Q: How does a small helical protein grip a surface of strands and loops where oily side chains lie among charged and polar ones? It has to cover the former without stranding the latter away from water. The target is a DUF3757 domain-containing protein from Paraburkholderia, and the binder is a 91-residue minibinder.

Target sequence: MKKSLFVLTLALGASYHVSAATFEGCPMRGEIKMAGSVYTATASDNEGIWLGIVKGPDEGSIKEFSSATFYPAQLDNAGTGQPALVKCSYELSRGGYVNLQYIPRSPLPALDLRDLNQWRRKNGPYNPDYYECTDPAAWRCRFLVVRPS

Starting binder: SKDEELKELVHFVITYLEKEVPEFTNEKKRYKSKKIRNLIDDYLKGLRKLINFLKDKEKKDEKVDLQDLIKDLEKLAKMRDDAKDEIEREQ

The two are predicted to dock like this:
């Protein structure tokens, strides 16, 4: 058996999974559509949506971005539990607020703030810590979306 | 097709509602007030009811009326907002 052919076959037979990573950010005011009391925006990679709901259309149009909140995943060793959650909060023209949640398409990606410095850690007395971004530009409140390949 | 888009929207809504459940289960732990805790429980009950209804529609491949879905979501948002308003009033 030729050793060089065997080595070449093994190198070509190696397989790996490459995770795709993209940045997502809070949608800008102009990207948010309103249908009655439901507010939506398409995620920038078209692999999810932003979704928020208010009690009725009386709350009005998007006036201004307020802040974003990132809740880290709370998974046990078996991967069971609460996935990460991102909300973007906007003031409405009639004084209320709407929170848009990032809803990724399945299979669910990992969400991460690694190497991003726009977020400040906040402490809760009864809940795990969370992170807040108060940048005036919504798109600067961004996070890493890591999809399995 | 429009039918496939609506089915996908229903799936996104189920995911949205399912993320609300653990969030508000944890939020409830932050308050001792029976009134606040009961308002959060009302919201959690409403969430589970709508989730179960929509999942049943998905399983049976039955259509969901968009206007009915929007009205159901508005009712849930009112329950959520009633809880948040009471939290704010007591702080």
């Amino acid at each position: 058996m030729k050793k060089s052919l065997f080595v070449l076959t093994l190198a070509l037979g190696a397989s790996y999974h490459v995770s795709a990573a993209t940045f997502e950010g809070c949608p800008m005011r102009g990207e948010i559509k309103m249908a009655g009391s439901v507010y939506t925006a398409t995620a920038s990679d078209n692999e999810g949506i932003w979704l928020g709901i208010v009690k009725g259309p009386d709350e009005g149009s998007i006036k201004e971005f307020s802040s974003a909140t990132f809740y880290p995943a709370q998974l046990d060793n078996a991967g069971t539990g609460q996935p990460a959650l991102v909300k973007c909060s906007y003031e409405l023209s009639r004084g209320g607020y709407v929170n848009l949640q990032y809803i990724p398409r399945s299979p669910l990606p990992a969400l991460d703030l690694r190497d991003l410095n726009q977020w400040r850690r906040k402490n809760g007395p009864y809940n795990p810590d969370y992170y807040e971004c108060t940048d005036p530009a919504a798109w600067r409140c961004r996070f890493l979306v890591v999809r399995p390949s | 097709s429009k039918d496939e888009e609506l089915k996908e929207l229903v799936h996104f809504v189920i995911t949205y509602l399912e993320k609300e459940v653990p969030e508000f289960t944890n939020e409830k732990k932050r308050y001792k007030s029976k009134k606040i805790r009961n308002l959060i429980d009302d919201y959690l009950k409403g969430l589970r009811k709508l989730i179960n209804f929509l999942k049943d529609k998905e399983k049976k491949d039955e259509k969901v009326d968009l206007q009915d879905l929007i009205k159901d979501l508005e009712k849930l948002a009112k329950m959520r907002d009633d809880a948040k308003d009471e939290i704010e009033r007591e702080q």

A: The binder meets that surface with helices 1 and 3. Every structure and outcome here comes from computational prediction and assessment of the interface, and none is measured.

Q: In the first round, would P22I make the modelled binder hold the target more firmly?

A: Yes, far more firmly, by prediction. Pro22 in binder helix 1 rests against target Gln82, and isoleucine keeps that contact while reaching target Pro83. Binder Lys19 gains a hydrogen bond to the backbone of target Ala84, though binder Glu20 loses its salt bridge to target Lys87. Proline cannot donate a backbone hydrogen bond, so replacing it plausibly steadies the helix as well as adding packing. This variant becomes the current lead.

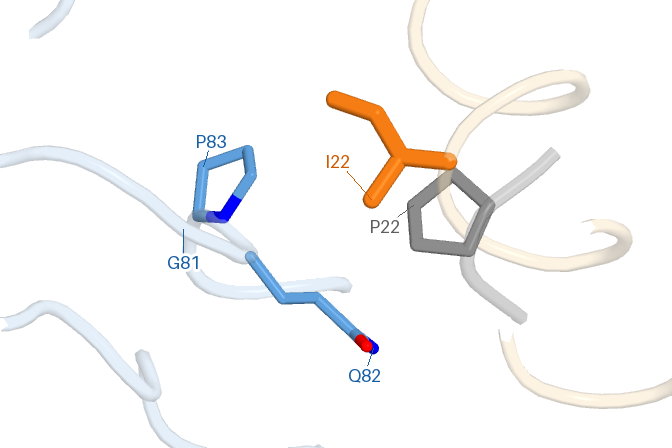
P22I beside target Gln82 and Pro83, with the old side chain gray, the new one orange and target residues blue. These views use one predicted model apiece and draw its polar contacts as dashes; the text goes by what most predictions agree on, which may be fewer bonds.

Q: Does E8Q + A77T show enhanced predicted affinity over the current lead?

A: No, it is predicted to be greatly diminished. In the lead, binder Glu8 in helix 1 forms a salt bridge with target Arg105, and Ala77 in helix 3 nestles against target Ile53, Val54 and Lys55. The variant cannot be placed reliably on the target, and this round alone cannot separate the two mutations.

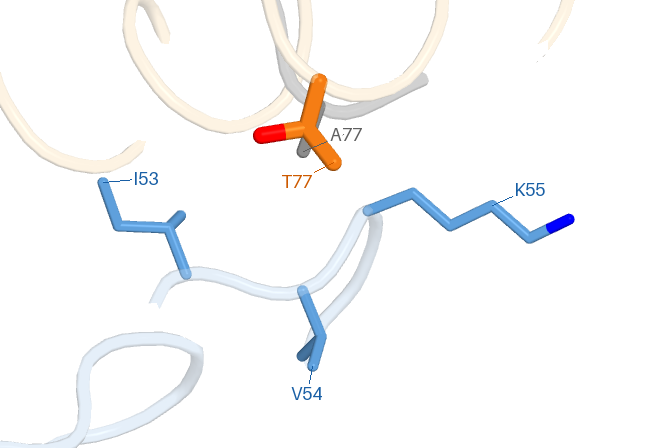
A77T beside target Ile53, Val54 and Lys55.

Q: Can I order E74L without worrying about losing predicted binding?

A: No, binding is expected to drop sharply. Glu74 in binder helix 3 hydrogen-bonds to target Ser37 and lies against target Lys55. Leucine's side chain cannot make that bond, which may matter, but there is no dependable pose to inspect.

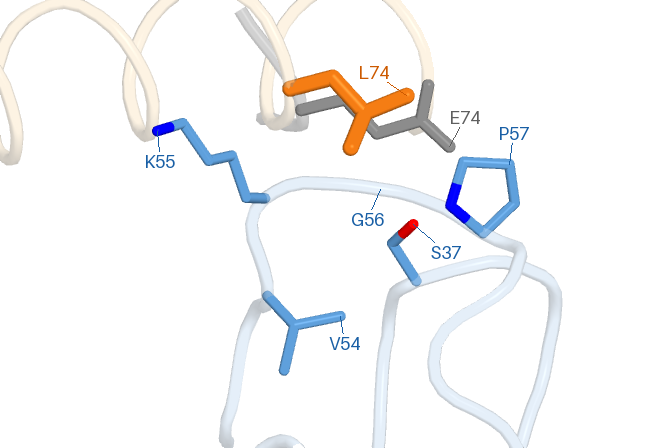
E74L near target Ser37 and Lys55.

Q: With E8Q alone, would the modelled grip be firmer?

A: No, it is predicted to be about as firm as before. Glutamine gives up the salt bridge and only grazes target Arg105, so that charge pair seems dispensable. This points to A77T as the likely trouble in the earlier pair, although it is not assessed alone.

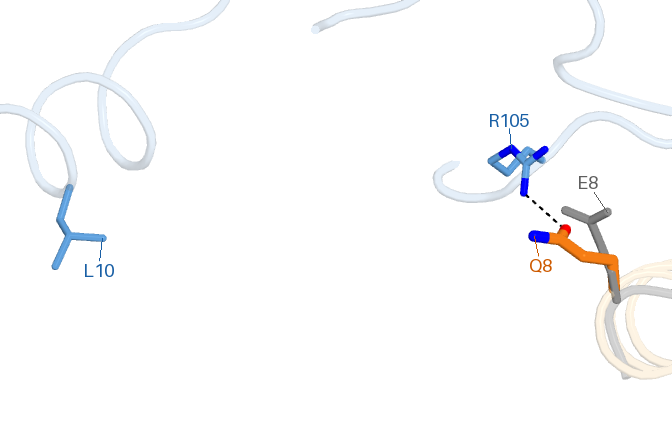
E8Q beside target Arg105.

Q: Does A77Y enhance the computed affinity?

A: No, computed affinity is much diminished, and no trustworthy pose emerges. Binder Ala77 fits its methyl group against target Ile53, Val54 and Lys55. A tyrosine ring probably needs more room than that close approach allows, as might a branched threonine.

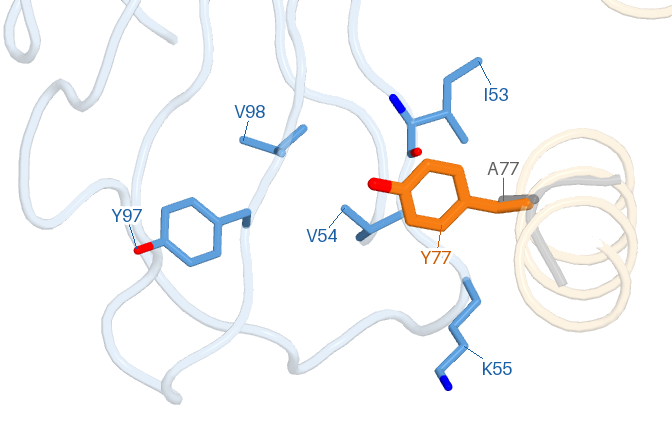
A77Y laid onto the earlier design's pose, near target Ile53, Val54 and Lys55.

Q: Can I order E5P and expect to keep binding?

A: No, predicted binding falls steeply. Binder Glu5 has no steady contact with the target, yet the proline variant has no reliable placement. The likely cause is structural: proline may disturb the start of helix 1, which carries much of the interface.

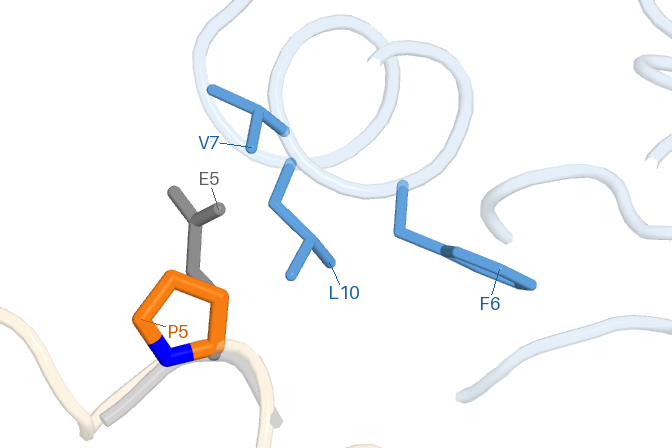
E5P laid onto the earlier design's pose, near target Phe6, Val7 and Leu10.

Q: Would R30T give a firmer predicted hold?

A: No, the predicted hold is about the same. Arg30 in binder helix 1 only brushes target Tyr126 and Asn127, while threonine settles against Tyr126. Arginine appears to have little to lose here, and the lead keeps it.

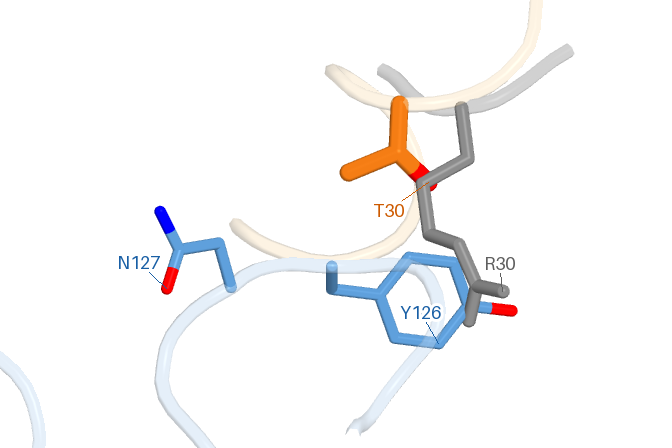
R30T beside target Tyr126 and Asn127.

Q: Does E8K show enhanced modelled affinity?

A: No, modelled affinity is greatly diminished. The salt bridge to target Arg105 disappears, lysine finds no steady partner, and the binder shifts. Binder Lys19 and Asn26 lose their hydrogen bonds to target Ala84 and Gln82, respectively. Since neutral glutamine is tolerated, repulsion from Arg105 is a likelier explanation than the missing bridge.

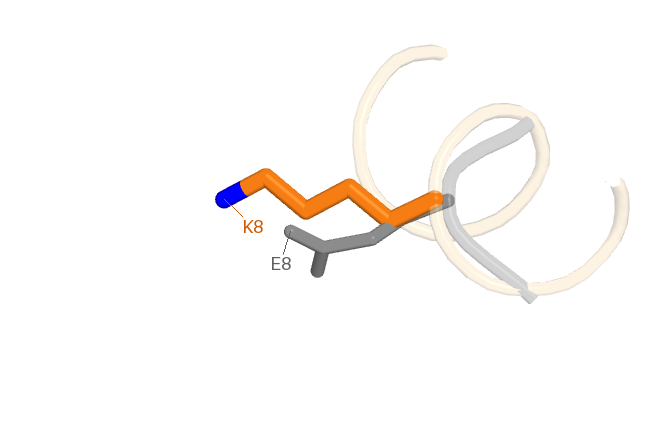
E8K with the old binder laid onto the new pose and no target residue close enough to draw.

Q: Is F12V safe to order, as far as predicted binding goes?

A: Yes, binding is expected to hold steady. Phe12 in binder helix 1 touches target Gly48, Ile49, Ile103 and Arg105, whereas valine keeps only the isoleucines. Contacts elsewhere come and go, with additions such as binder Lys29 against target Tyr126 perhaps offsetting the losses. The mutation is not carried forward.

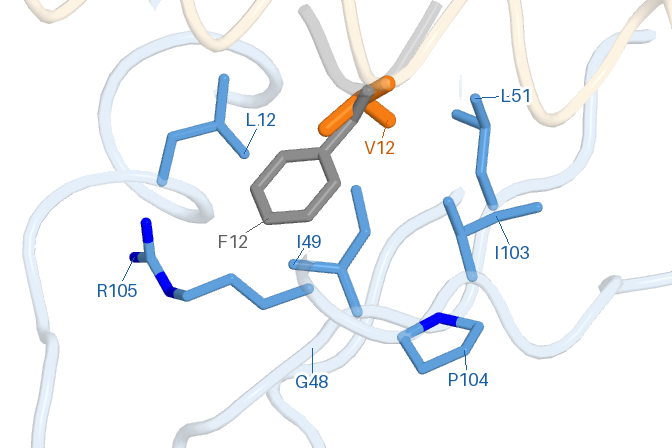
F12V among target Gly48, Ile49, Ile103 and Arg105.

Q: With E74N, would the modelled binder hold on more firmly?

A: No, far less firmly in the prediction, with no credible pose. Asparagine can form hydrogen bonds, but it is shorter than glutamate and uncharged. In this lead, polarity alone seems insufficient to replace glutamate's fit against target Ser37 and Lys55.

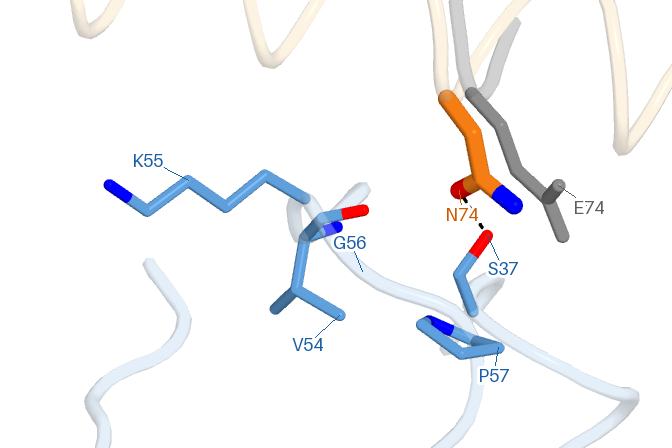
E74N near target Ser37 and Lys55.

Q: Does R30K improve on the current lead's predicted affinity?

A: No, predicted affinity is diminished. Lysine lies against target Tyr126, where arginine skims both Tyr126 and Asn127. Threonine makes the same contact without a penalty, so the contacts do not explain this loss.

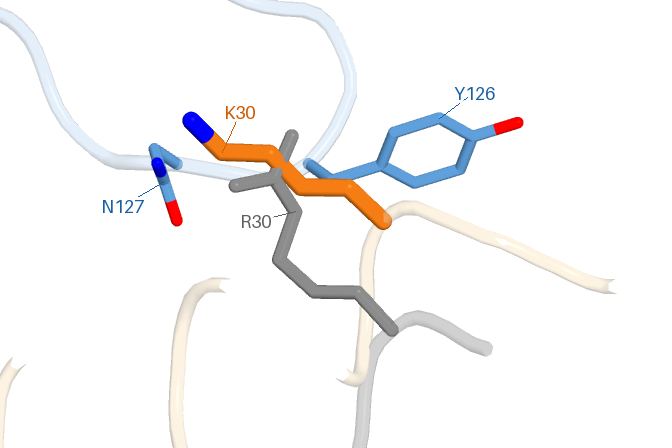
R30K beside target Tyr126 and Asn127.

Q: Can I order F12L without fearing a predicted loss?

A: Yes, binding is predicted to improve. Leucine lets go of target Gly48 but retains Ile49, Ile103 and Arg105, the last of which valine misses. Binder Glu20 gains a hydrogen bond to target Gln101, and binder Ile22 and Glu23 reach target Leu85 and Tyr71, respectively, while some other packing is lost. Leucine may let the helix seat more comfortably. The current lead is now P22I + F12L.

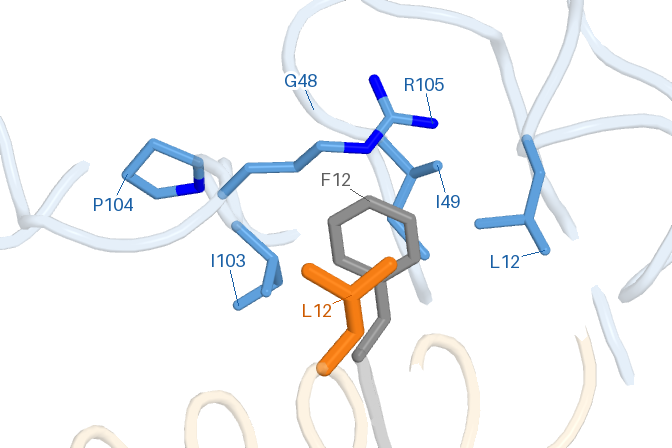
F12L among target Ile49, Ile103 and Arg105.

Q: Would L12W + N26T tighten the modelled grip?

A: No, the modelled grip is far weaker. Tryptophan adds target Gly48 and Pro104 to leucine's contacts. Farther along helix 1, binder position 26 trades a backbone hydrogen bond with target Asn127 for a hydrogen bond to target Gln82. Binder Lys19 and Ile22 both leave target Leu85, and Lys19 loses its bond to target Ala84. Local gains may come at the expense of the helix's overall fit, but either mutation could be responsible.

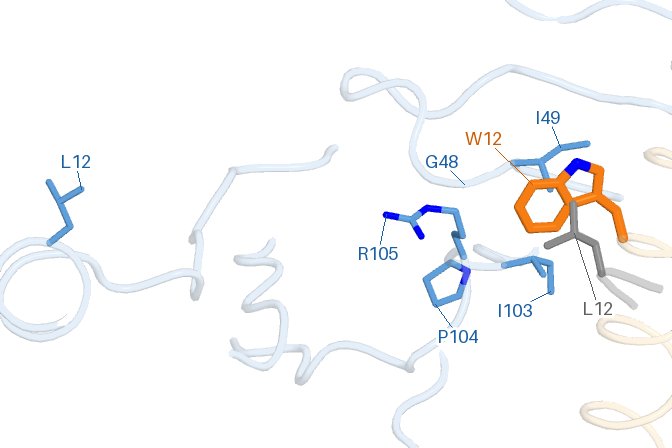
L12W among target Ile49, Ile103, Pro104 and Arg105.

Q: Does E74R show enhanced computed affinity?

A: No, computed affinity is sharply diminished. Arginine keeps the hydrogen bond to target Ser37 and the contact with target Lys55, and touches target Pro57 instead of Gly56. Binder Ile70 loses target Val38. A positive charge beside Lys55 might be awkward in this pose, but these modest changes do not clearly explain so large a drop.

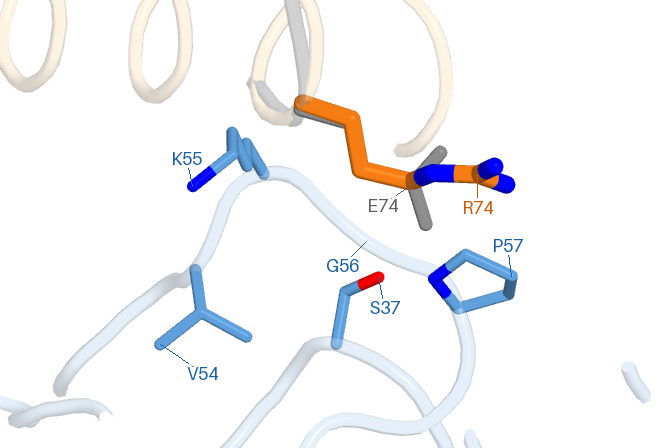
E74R near target Ser37, Lys55, Gly56 and Pro57.

Q: Can I order K19L + E27I and expect binding to survive?

A: Yes, predicted binding improves. Both sit in binder helix 1. Leu19 gives up lysine's contacts with target Ala84 and Gln101, keeps target Leu85 and adds target Pro83. Ile27 rests on target Tyr126, where glutamate only grazes target Asn127. Binder Arg30 now hydrogen-bonds to the backbone of target Gly124 and Pro125, while binder Tyr16 and Glu20 lose target Gln101. Covering nonpolar surface plausibly outweighs the losses, though neither mutation can be credited alone. Both join the current lead.

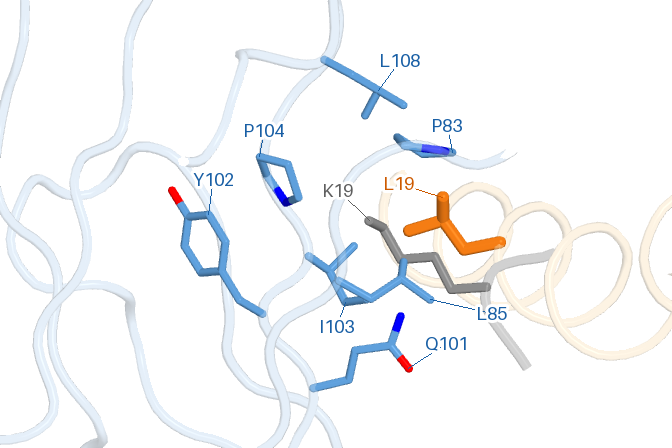
K19L near target Pro83, Leu85 and Gln101.

Q: With L12E, would the predicted hold be firmer?

A: No, about as firm as before, by prediction. Glutamate keeps target Ile49 but loses Ile103 and Arg105, and binder Glu8 no longer packs against that arginine. Attraction to its nearby positive charge might compensate, although no new salt bridge appears. The binder keeps Leu12.

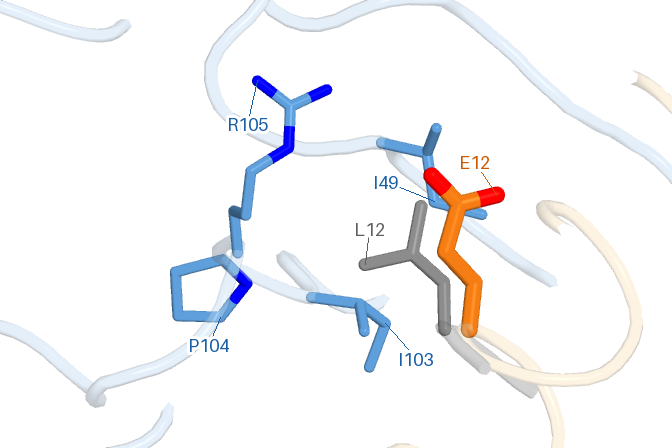
L12E among target Ile49, Ile103 and Arg105.

Q: Does E8D + R30K enhance modelled affinity?

A: No, modelled affinity is comparable. Aspartate preserves the salt bridge to target Arg105. Lysine loses arginine's hydrogen bonds to the backbone of target Gly124 and Pro125, and only skims target Tyr126 and Pro128. Either those bonds contribute little or the mutations offset each other. Neither mutation is retained.

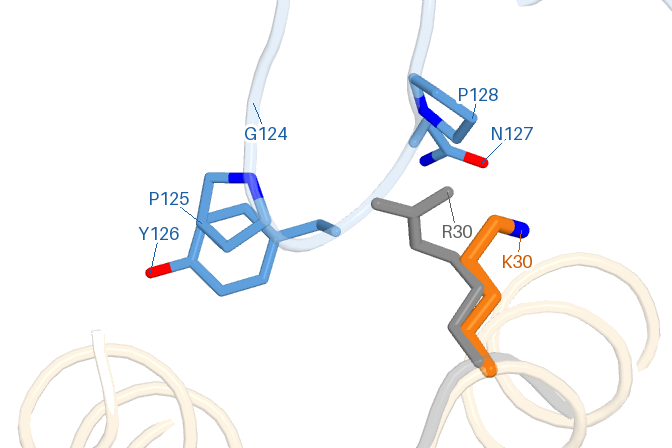
R30K beside the target loop from Gly124 to Pro128.

Q: Can I order Q91V without sacrificing predicted binding?

A: Yes, binding is expected to stay level. Glutamine and valine both lean on target Pro125 from the loop at the binder's end, so the swap seems to offer nothing new. The lead is unchanged.

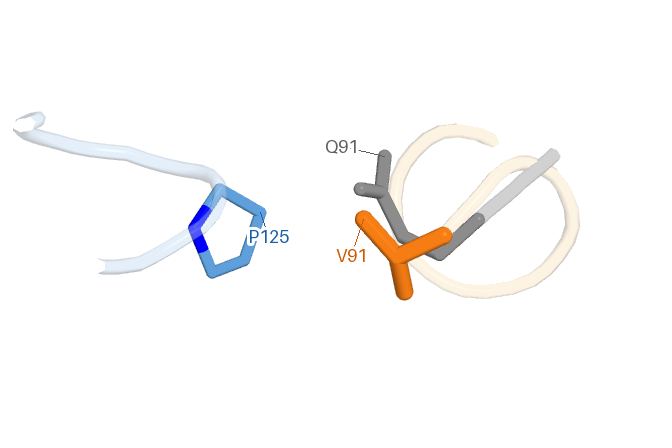
Q91V beside target Pro125.

Q: Would E74R, made in the current lead, give a firmer modelled hold?

A: No, the modelled hold is about as firm as before. Arginine loses glutamate's hydrogen bond to target Ser37 but still touches it, and extends along target Lys55, Gly56 and Pro57. The same mutation is very costly before K19L + E27I, so its effect apparently depends on the rest of the interface. Binder Glu74 stays.

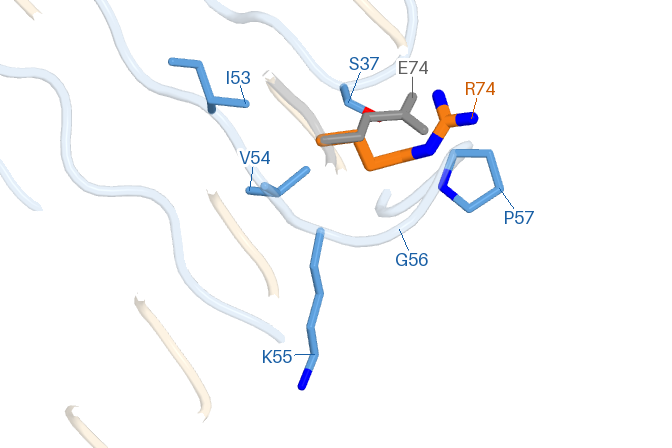
E74R alongside target Ser37, Lys55, Gly56 and Pro57.

Q: Which design ranks highest overall?

A: It is P22I + F12L + K19L + E27I, predicted to bind far better than the start.

Its sequence: SKDEELKELVHLVITYLELEVIEFTNIKKRYKSKKIRNLIDDYLKGLRKLINFLKDKEKKDEKVDLQDLIKDLEKLAKMRDDAKDEIEREQ

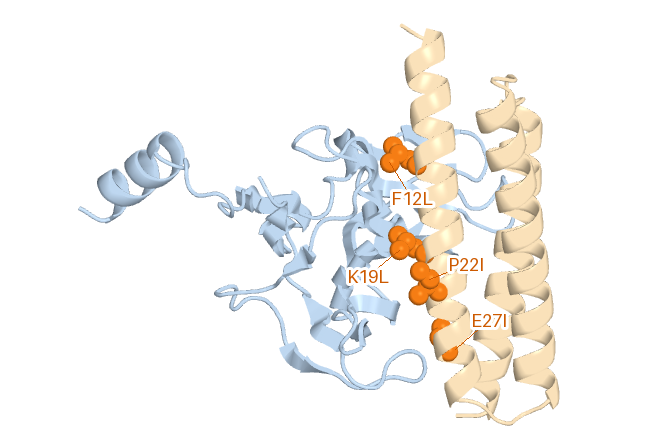
The whole final complex, with the target pale blue, the binder pale orange and side chains that differ from the start as orange spheres.

Q: What does this target want from a binder?

A: The predictions favor a proline-free helix 1 with medium-sized nonpolar side chains facing the target. Binder Ile22 meets target Gln82 and Pro83, while binder Leu19 and Ile27, supported only as a pair, cover target Pro83, Leu85 and Tyr126. Leucine is favored over phenylalanine at binder position 12, beside target Ile49 and Ile103, though valine and glutamate are each tolerated where tried. Binder Thr15, Tyr16 and Leu73 also cover nonpolar strand residues, but are never varied.

Facing target Arg105, binder position 8 accepts an acid or glutamine, and lysine is disfavored. Binder Arg30 reaches the target's loop backbone but appears replaceable in some settings. On helix 3, the predictions favor a small alanine at 77 against target Ile53 to Lys55, and glutamate at 74 beside target Ser37. They argue against bulk at 77 and against leucine or asparagine at 74, where arginine is tolerated only in the later lead.